# Side-chain replacements in a minibinder against dephospho-CoA kinase

The target is dephospho-CoA kinase from Fluviicola.

Target sequence: MTKVIGITGGIGSGKSVVSKILQLIGYPVYSSDQRAKEIMHEDQKIIQQLTSLFGNQAYLNKELNRPFIASQIFQDDSKRIQMNQIVHPAVRADFKRWTENQVSHLVFQESALLFETGNYKAFDGVILVTASEKVRLERIKLRDNLSEKEIRGRFNSQMLEEEKKKLTPFVIYNNGDVFLVPQILDLLKRI

Starting binder sequence: SFLSKKSKERLSRVKKFIEEGGDSEDFDLEQLNNDFKKLLKEMEENKDNKEYRKELEEEFAKLV

The two are predicted to dock like this:
Amino acid sequence: MTKVIGITGGIGSGKSVVSKILQLIGYPVYSSDQRAKEIMHEDQKIIQQLTSLFGNQAYLNKELNRPFIASQIFQDDSKRIQMNQIVHPAVRADFKRWTENQVSHLVFQESALLFETGNYKAFDGVILVTASEKVRLERIKLRDNLSEKEIRGRFNSQMLEEEKKKLTPFVIYNNGDVFLVPQILDLLKRI
Amino acid sequence: SFLSKKSKERLSRVKKFIEEGGDSEDFDLEQLNNDFKKLLKEMEENKDNKEYRKELEEEFAKLV
């Protein structure tokens, strides 16, 4: 049976770098965020459902209008929930098909909010990619044009890193002062 | 330099994938897997070489 390991981390933790290193080592990695974006461009049923939910501005020139959708779901929890009810089942089905096509005994899914949603319980294990609040704040400031207040607001919407560490033995520290590759290789020996 | 020309080329491709991968299908994962395996083997063979590790840290730690 193929083991399915989640990769997660809070905003600014750098979980995508860990995912890419695992791909470089040779493991299949499924990016939930990337596949969700692709499905929203490829699947006509999903496109129709999102257009019905958000109106004709949901897409511009056949491309998903991300700023418009982001503004709509930020202001309206009902639209956010309905969008998730459209997208999450499609991603779940796509991940199942993807997993069935892999020839590896070990596959990874990169996904946000695995601990916050309780979805971590569906995995054979979960890798938490974490970094100090100071490091994450600095990374987000450099990447996004957000104030410290806005960034701390986003931190407050997520589970505390210390609480996440209690839920998995598999933690990778991405503070920038310790190499990621040795941590990943050591962790792979324990999975 | 303690890194060979080939190793610098492999490192450059790996660094680009880490920085830019995930939004594009232009990357050759088979080549990247091979590049990375060769870099890992070189790292293990040179783990006691302080100057090699220093040069590698300067090039690789900037990205990961």

Every structure here is a prediction, and every statement about binding is inferred from those predictions, with nothing measured.

## The binder's helices around target Lys20 and Leu24

With p.Leu32Phe/p.Glu57Pro in the binder, computed binding goes down sharply relative to the parent, here the starting design. The parent's Leu32, in helix 2, rests on target Leu24, and its Glu57, in helix 3, rests on target Phe179. The variant cannot be placed reliably. Proline may disrupt helix 3, or phenylalanine may crowd the interface.

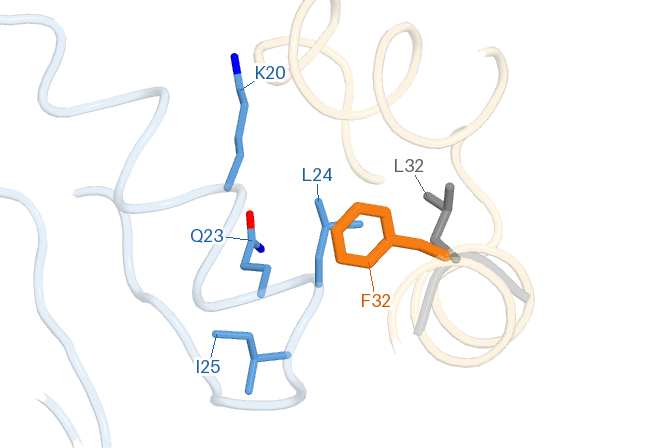
Binder p.Leu32Phe on the parent's pose near target Lys20, Gln23, Leu24 and Ile25, with the old side chain gray, the new one orange and target residues blue. In every panel, a dashed line is a polar contact in that particular model; the description keeps to bonds found in a majority of the models.

The p.Phe17Met/p.Asn33Tyr variant is predicted to bind far more weakly than the parent. Phe17, in binder helix 1, lies against target Lys20, Gln23 and Leu24, while Asn33, in helix 2, hydrogen-bonds to the backbone of target Leu24. No dependable pose emerges. Losing either the flat ring or the small amide could be responsible.

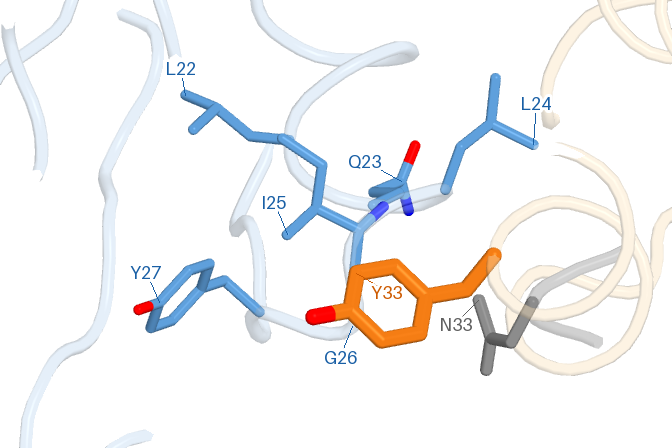
Binder p.Asn33Tyr on the parent's pose, near target Gln23, Leu24 and Gly26.

On its own, p.Phe17Ala sends computed binding steeply down. A methyl group replaces the ring that covers target Lys20, Gln23 and Leu24, and the binder's placement becomes uncertain. This single replacement suggests that the interface depends on the broad nonpolar surface of binder Phe17.

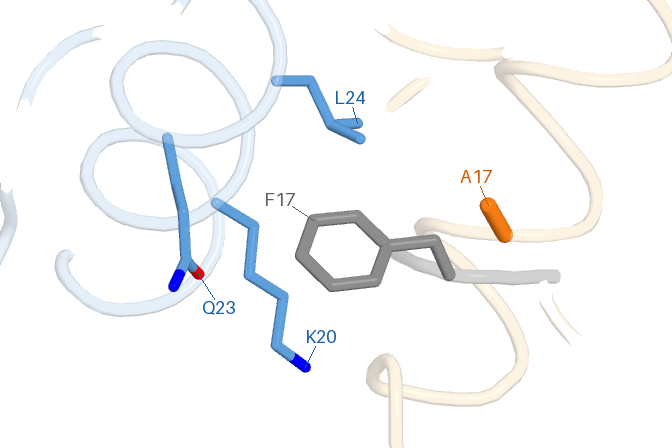
Binder p.Phe17Ala beside target Lys20, Gln23 and Leu24.

For p.Ile18Thr/p.Gly21Gln, the prediction is much weaker binding. Ile18, in binder helix 1, contacts target Val17 and Leu24, and both it and the binder's loop residue Gly21 make backbone hydrogen bonds to target Lys20. The variant has no well-defined pose. Threonine offers less hydrophobic surface, and glutamine may restrict a turn that glycine allows, but their effects cannot be separated.

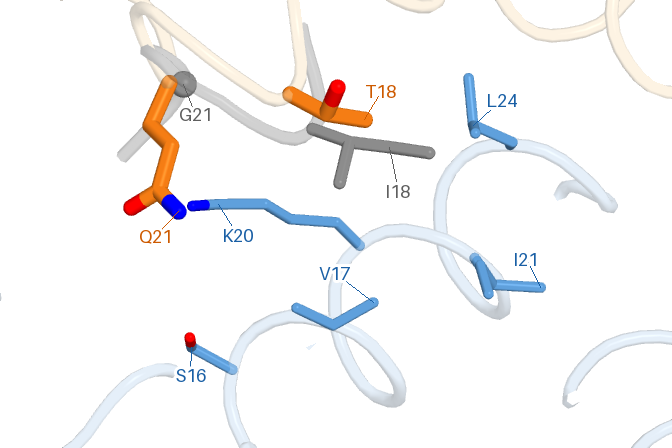
Binder p.Ile18Thr/p.Gly21Gln on the parent's pose, near target Val17, Lys20 and Leu24.

Computed binding also goes down heavily with p.Ile18Asp alone, and no reliable complex is predicted. Although target Lys20 offers a positive charge nearby, the parent's isoleucine side chain sits against target Val17 and Leu24. A carboxylate there would probably give up water without adequate compensation.

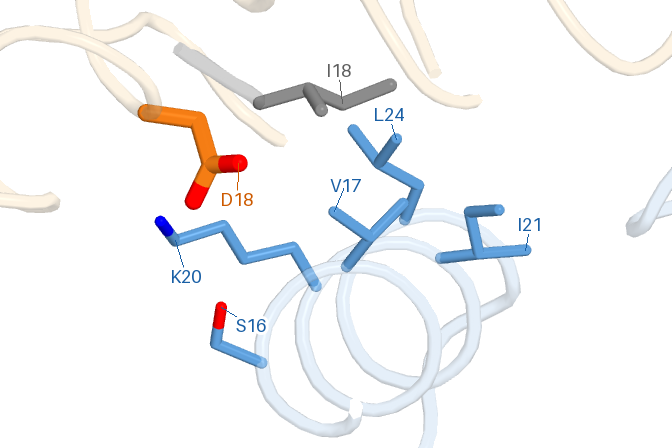
Binder p.Ile18Asp on the parent's pose, near target Val17, Lys20 and Leu24.

## The binder's termini and the flanks of the Leu24 patch

The p.Lys62Ile/p.Val64Leu variant is predicted to bind more tightly and becomes the parent. Lys62, in binder helix 3, has no persistent target contact, whereas Ile62 meets target Val17. The terminal Val64 only grazes target Ile21, Asn174 and Leu180, whereas the longer Leu64 settles against target Phe179. Both add nonpolar contact, a plausible source of the gain, though neither can be credited individually.

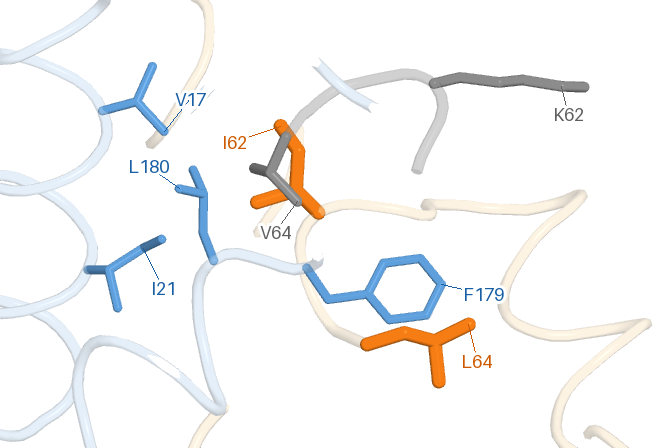
Binder p.Lys62Ile/p.Val64Leu near target Val17, Ile21, Phe179 and Leu180, with the earlier binder overlaid on the new pose.

Adding p.Phe17Tyr/p.Gly22Ala makes computed binding go down a long way. The parent's Phe17 covers target Lys20, Gln23 and Leu24, and its loop residue Gly22 just brushes target Lys20. Both changes are chemically modest, yet the pose becomes unreliable. The added hydroxyl may fit poorly, or the loop may need glycine's flexibility.

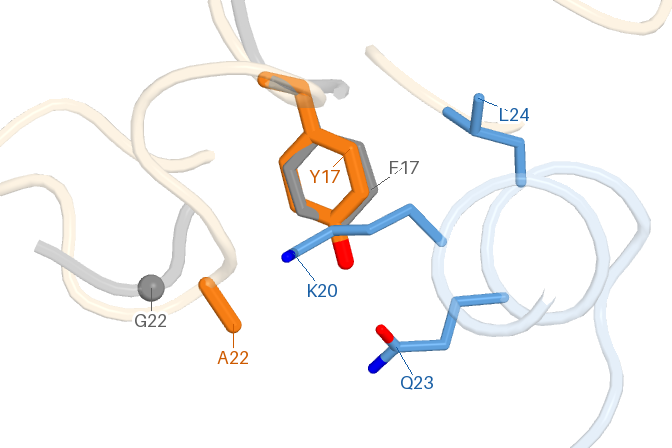
Binder p.Phe17Tyr/p.Gly22Ala on the parent's pose, near target Lys20, Gln23 and Leu24.

With p.Asn33Gln, computed binding goes up, and the replacement is carried forward. In the parent, Asn33 hydrogen-bonds to the backbone of target Gln23 and Leu24. Gln33 keeps the bond to Gln23 and trades the other for packing against Leu24. Its extra methylene appears to supply nonpolar contact while leaving the amide within reach of the target backbone.

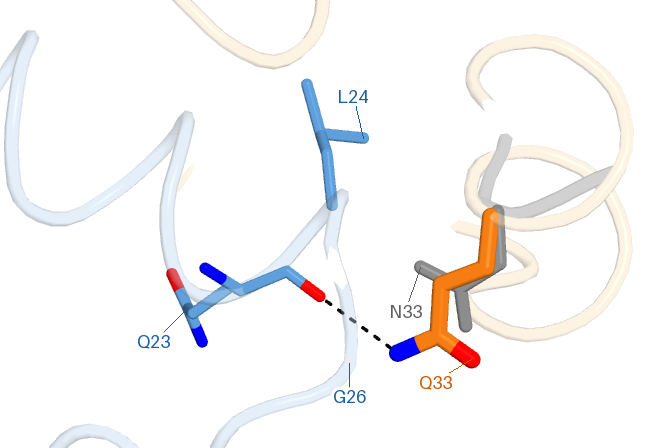
Binder p.Asn33Gln beside target Gln23, Leu24 and Gly26.

The p.Leu64Ile replacement leaves computed binding essentially level, so the parent keeps leucine. Binder Leu64 leans on target Phe179, which Ile64 only skims. That this loosening costs so little suggests that the exact fit of the terminal side chain is secondary.

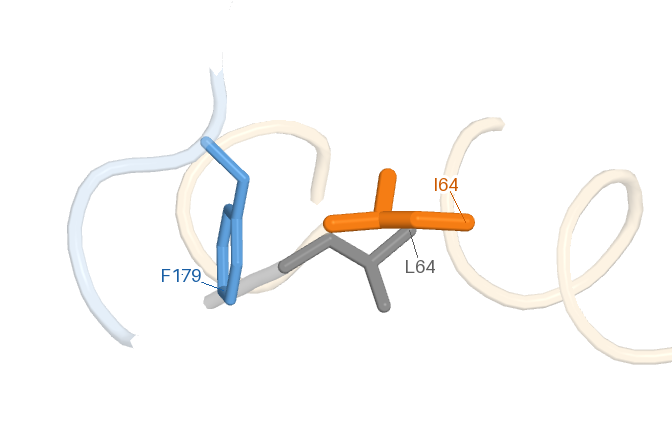
Binder p.Leu64Ile beside target Phe179.

At the other end of the chain, p.Ser1Met is predicted to bind about as tightly as the parent and is not retained. Neither side chain makes lasting contact with the target, so the added hydrophobic surface seems to have no partner.

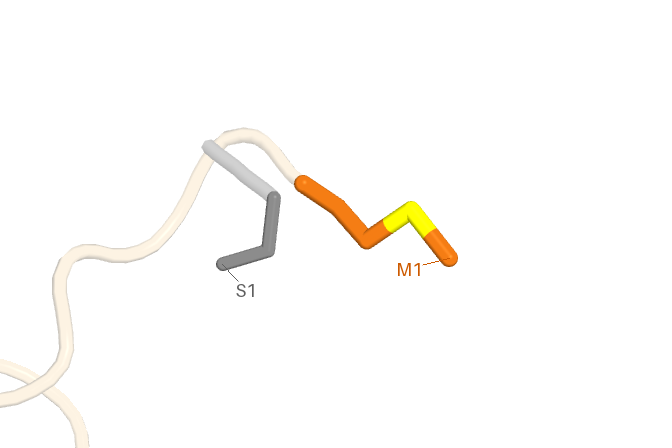
Binder p.Ser1Met, with no target residue close enough to be drawn.

## The hydrophobic patch and the target's Phe179 loop

Combining p.Phe17Asp/p.Phe36Leu gives a variant predicted to bind much more weakly. Phe36, in binder helix 2, nests against target Ile21, Leu24, Ile25 and Val181, with Phe17 covering another side of Leu24. Both rings are removed, and no trustworthy pose remains. Given the alanine result, losing Phe17 could suffice, so this says little about leucine at position 36.

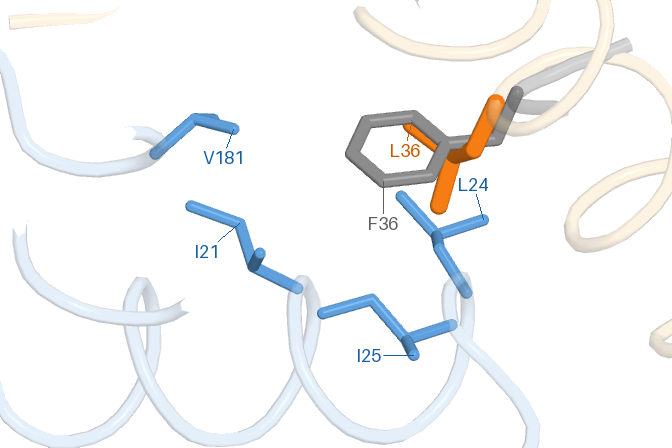
Binder p.Phe36Leu on the parent's pose, near target Ile21, Leu24, Ile25 and Val181.

Computed binding goes down greatly for p.Gly21Glu/p.Phe36Val. Binder Glu21 loses the backbone hydrogen bond that glycine makes to target Lys20, and Val36 reaches only Leu24, leaving target Ile21, Ile25 and Val181 behind. Binder Phe17 also loses target Gln23. New backbone hydrogen bonds from binder Phe17 and Glu20 to target Lys20, and packing of binder Leu32 on Leu24, do not compensate. An underfilled hydrophobic patch is a likely cause, although the loop change may contribute.

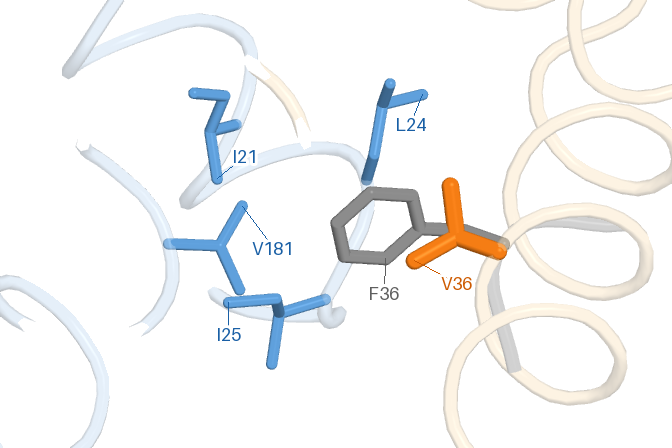
Binder p.Phe36Val beside target Ile21, Leu24, Ile25 and Val181.

The p.Arg53His/p.Leu63His variant, with both replacements in helix 3, is predicted to bind more tightly and takes over as the parent. Binder Arg53 and Leu63 make only glancing contact with target Phe179 and Val181, respectively, and neither histidine engages the target steadily. Instead the pose shifts: binder Leu56 and Phe60 come to rest on target Phe179 and Leu64 on target Val17, while binder Phe17 leaves target Gln23. The benefit seems to come from this repacking, but the contacts do not explain what triggers it.

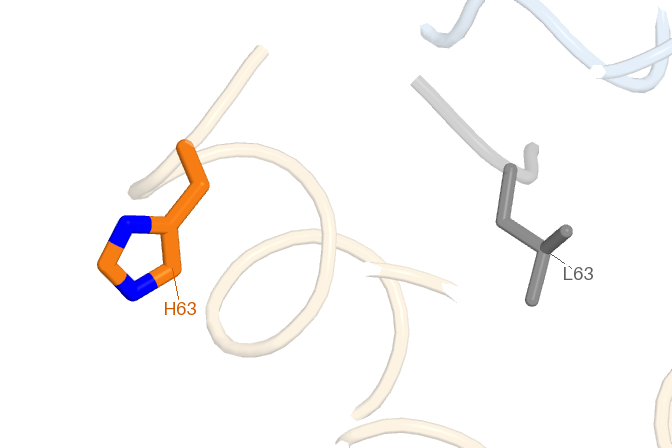
Binder p.Leu63His, with the earlier binder overlaid on the new pose and no target residue close enough to be drawn.

## Contacts along the target's Val17–Ile25 helix and beside it

With p.Ile18Glu/p.Glu57Ile, the binder is predicted to bind far more weakly and has no convincing placement. The parent's Ile18 contacts target Val17 and Leu24, and its Glu57 contacts target Phe179. As with aspartate, a charge at position 18 probably suits that nonpolar surface badly. Any effect of Ile57 cannot be distinguished.

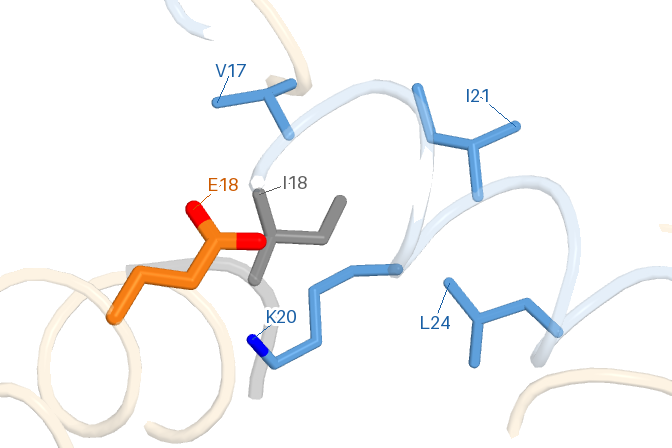
Binder p.Ile18Glu on the parent's pose, near target Val17, Lys20 and Leu24.

The reversion p.Gln33Asn makes computed binding go down sharply. Binder Gln33 hydrogen-bonds to the backbone of target Gln23 while lying against Leu24, and shortening it leaves the pose unresolved. Asparagine supports a pose in the earlier parents, so the shifted arrangement may depend more heavily on glutamine's reach.

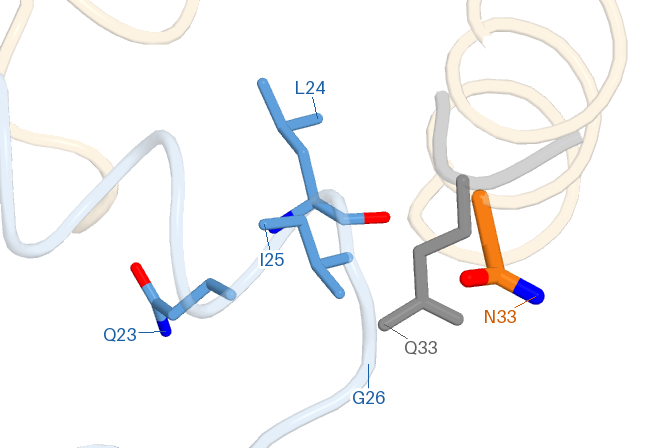
Binder p.Gln33Asn on the parent's pose, near target Gln23, Leu24 and Gly26.

Much weaker binding is predicted for p.Phe17Asp/p.Phe36Arg. The parent's Phe17 sits on target Lys20 and Leu24, and its Phe36 on target Ile21, Leu24, Ile25 and Val181. The variant puts charges at both largely nonpolar sites and cannot be positioned with confidence. The cost of burying either charge could explain the loss.

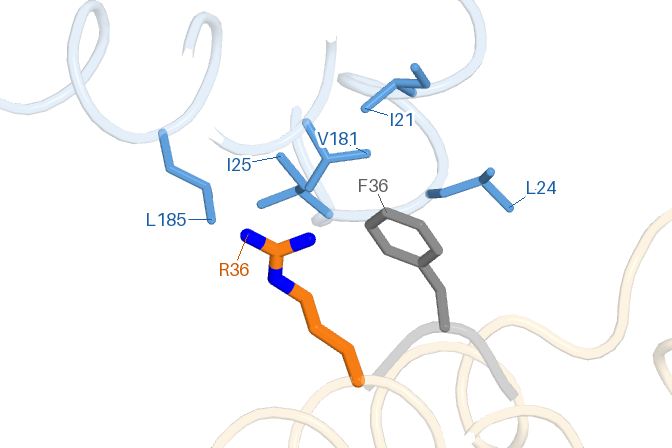
Binder p.Phe36Arg on the parent's pose, near target Ile21, Leu24, Ile25, Val181 and Leu185.

For p.Leu32Ile/p.Phe36Gly, computed binding goes down by a wide margin. Binder position 32 loses its faint contact with target Leu24, and Gly36 scarcely reaches target Leu24 and Ile25. The binder shifts, bringing its Leu11 and Val14 onto Leu24 and its Ile18 onto target Gln23. Meanwhile binder Phe17 leaves target Lys20 and Leu24, and Ile18 leaves target Val17. The missing ring probably drives this rearrangement, and glycine may also weaken helix 2, although neither replacement is tested alone.

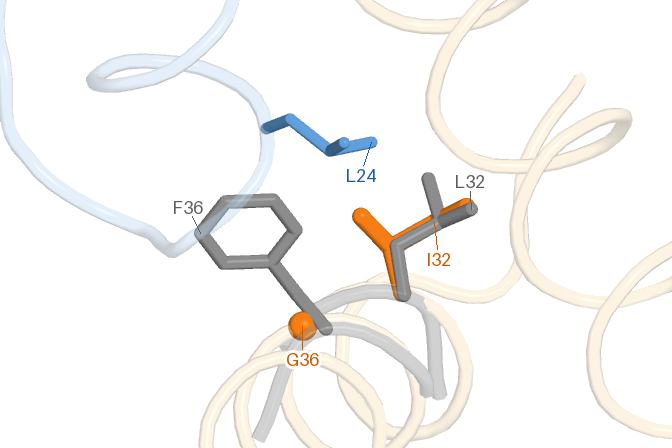
Binder p.Leu32Ile/p.Phe36Gly near target Leu24, with the earlier binder overlaid on the new pose.

The p.Gly21Trp/p.Glu57Met variant is predicted to bind more weakly, and the parent stands. Binder Gly21 lies at the fringe of target Lys20, whereas Trp21 extends to target Arg143. Met57 stays against target Phe179. Binder Phe17 regains target Gln23, Glu20 forms a backbone hydrogen bond to target Lys20, and His63 meets Phe179. However, binder Leu56 and Phe60 lose Phe179, and Leu64 loses target Val17. These are the contacts that arrive with the histidine pair, and their loss may outweigh the additions.

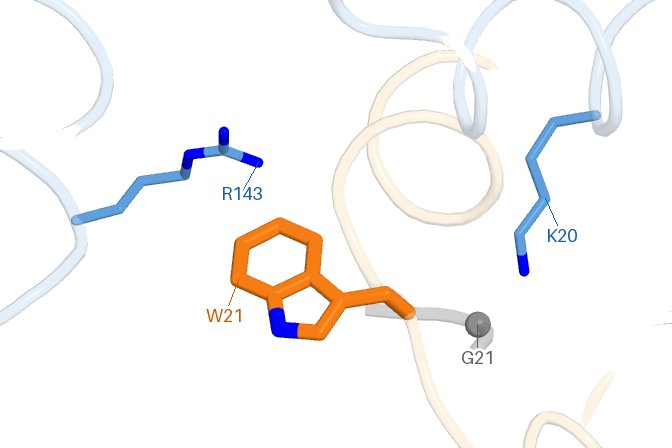
Binder p.Gly21Trp near target Lys20 and Arg143, with the earlier binder overlaid on the new pose.

## The resulting interface

The best design carries p.Asn33Gln/p.Arg53His/p.Lys62Ile/p.Leu63His/p.Val64Leu. It is predicted to bind far more tightly than the starting design, with a confidently modelled interface.

Final binder sequence: SFLSKKSKERLSRVKKFIEEGGDSEDFDLEQLQNDFKKLLKEMEENKDNKEYHKELEEEFAIHL

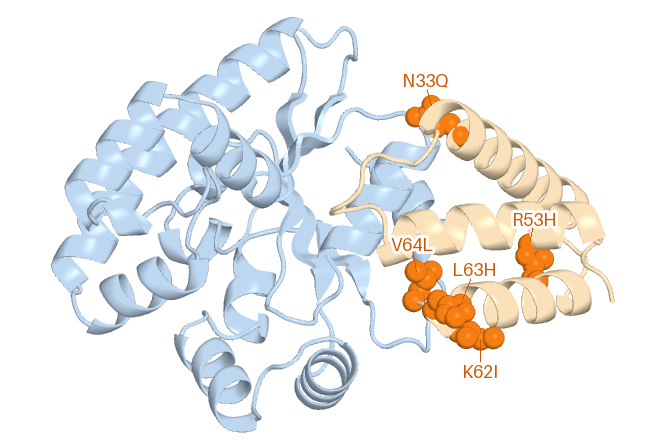
The whole final complex, with the target pale blue, the binder pale orange and side chains that differ from the start shown as orange spheres.

The predictions favor a binder that surrounds target Leu24 with nonpolar surface. Binder Phe17 supplies a ring against target Lys20 and Leu24, and Ile18 a branched hydrophobic side chain against target Val17 and Leu24. Single replacements support the importance of both. Binder Phe36 spans target Ile21, Leu24, Ile25 and Val181, and a large aromatic appears to suit that site, although it is only ever changed alongside another residue. At binder position 33, glutamine is favored over asparagine, apparently because it both packs against Leu24 and hydrogen-bonds to the backbone of target Gln23.

The models also favor covering target Phe179 with helix 3, through binder Leu56, Glu57 and Phe60. Phe60 additionally reaches target Val181, and the binder's terminal Leu64 meets target Val17. Hydrophobic side chains appear to suit positions 56, 60 and 64, though the first two are never varied.

The predictions disfavor shrinking the side chains at binder positions 17 and 36, placing charges at 17, 18 or 36, and shortening Gln33. More tentatively, since the evidence comes from paired replacements, they favor keeping the loop glycines at 21 and 22 and keeping proline out of helix 3.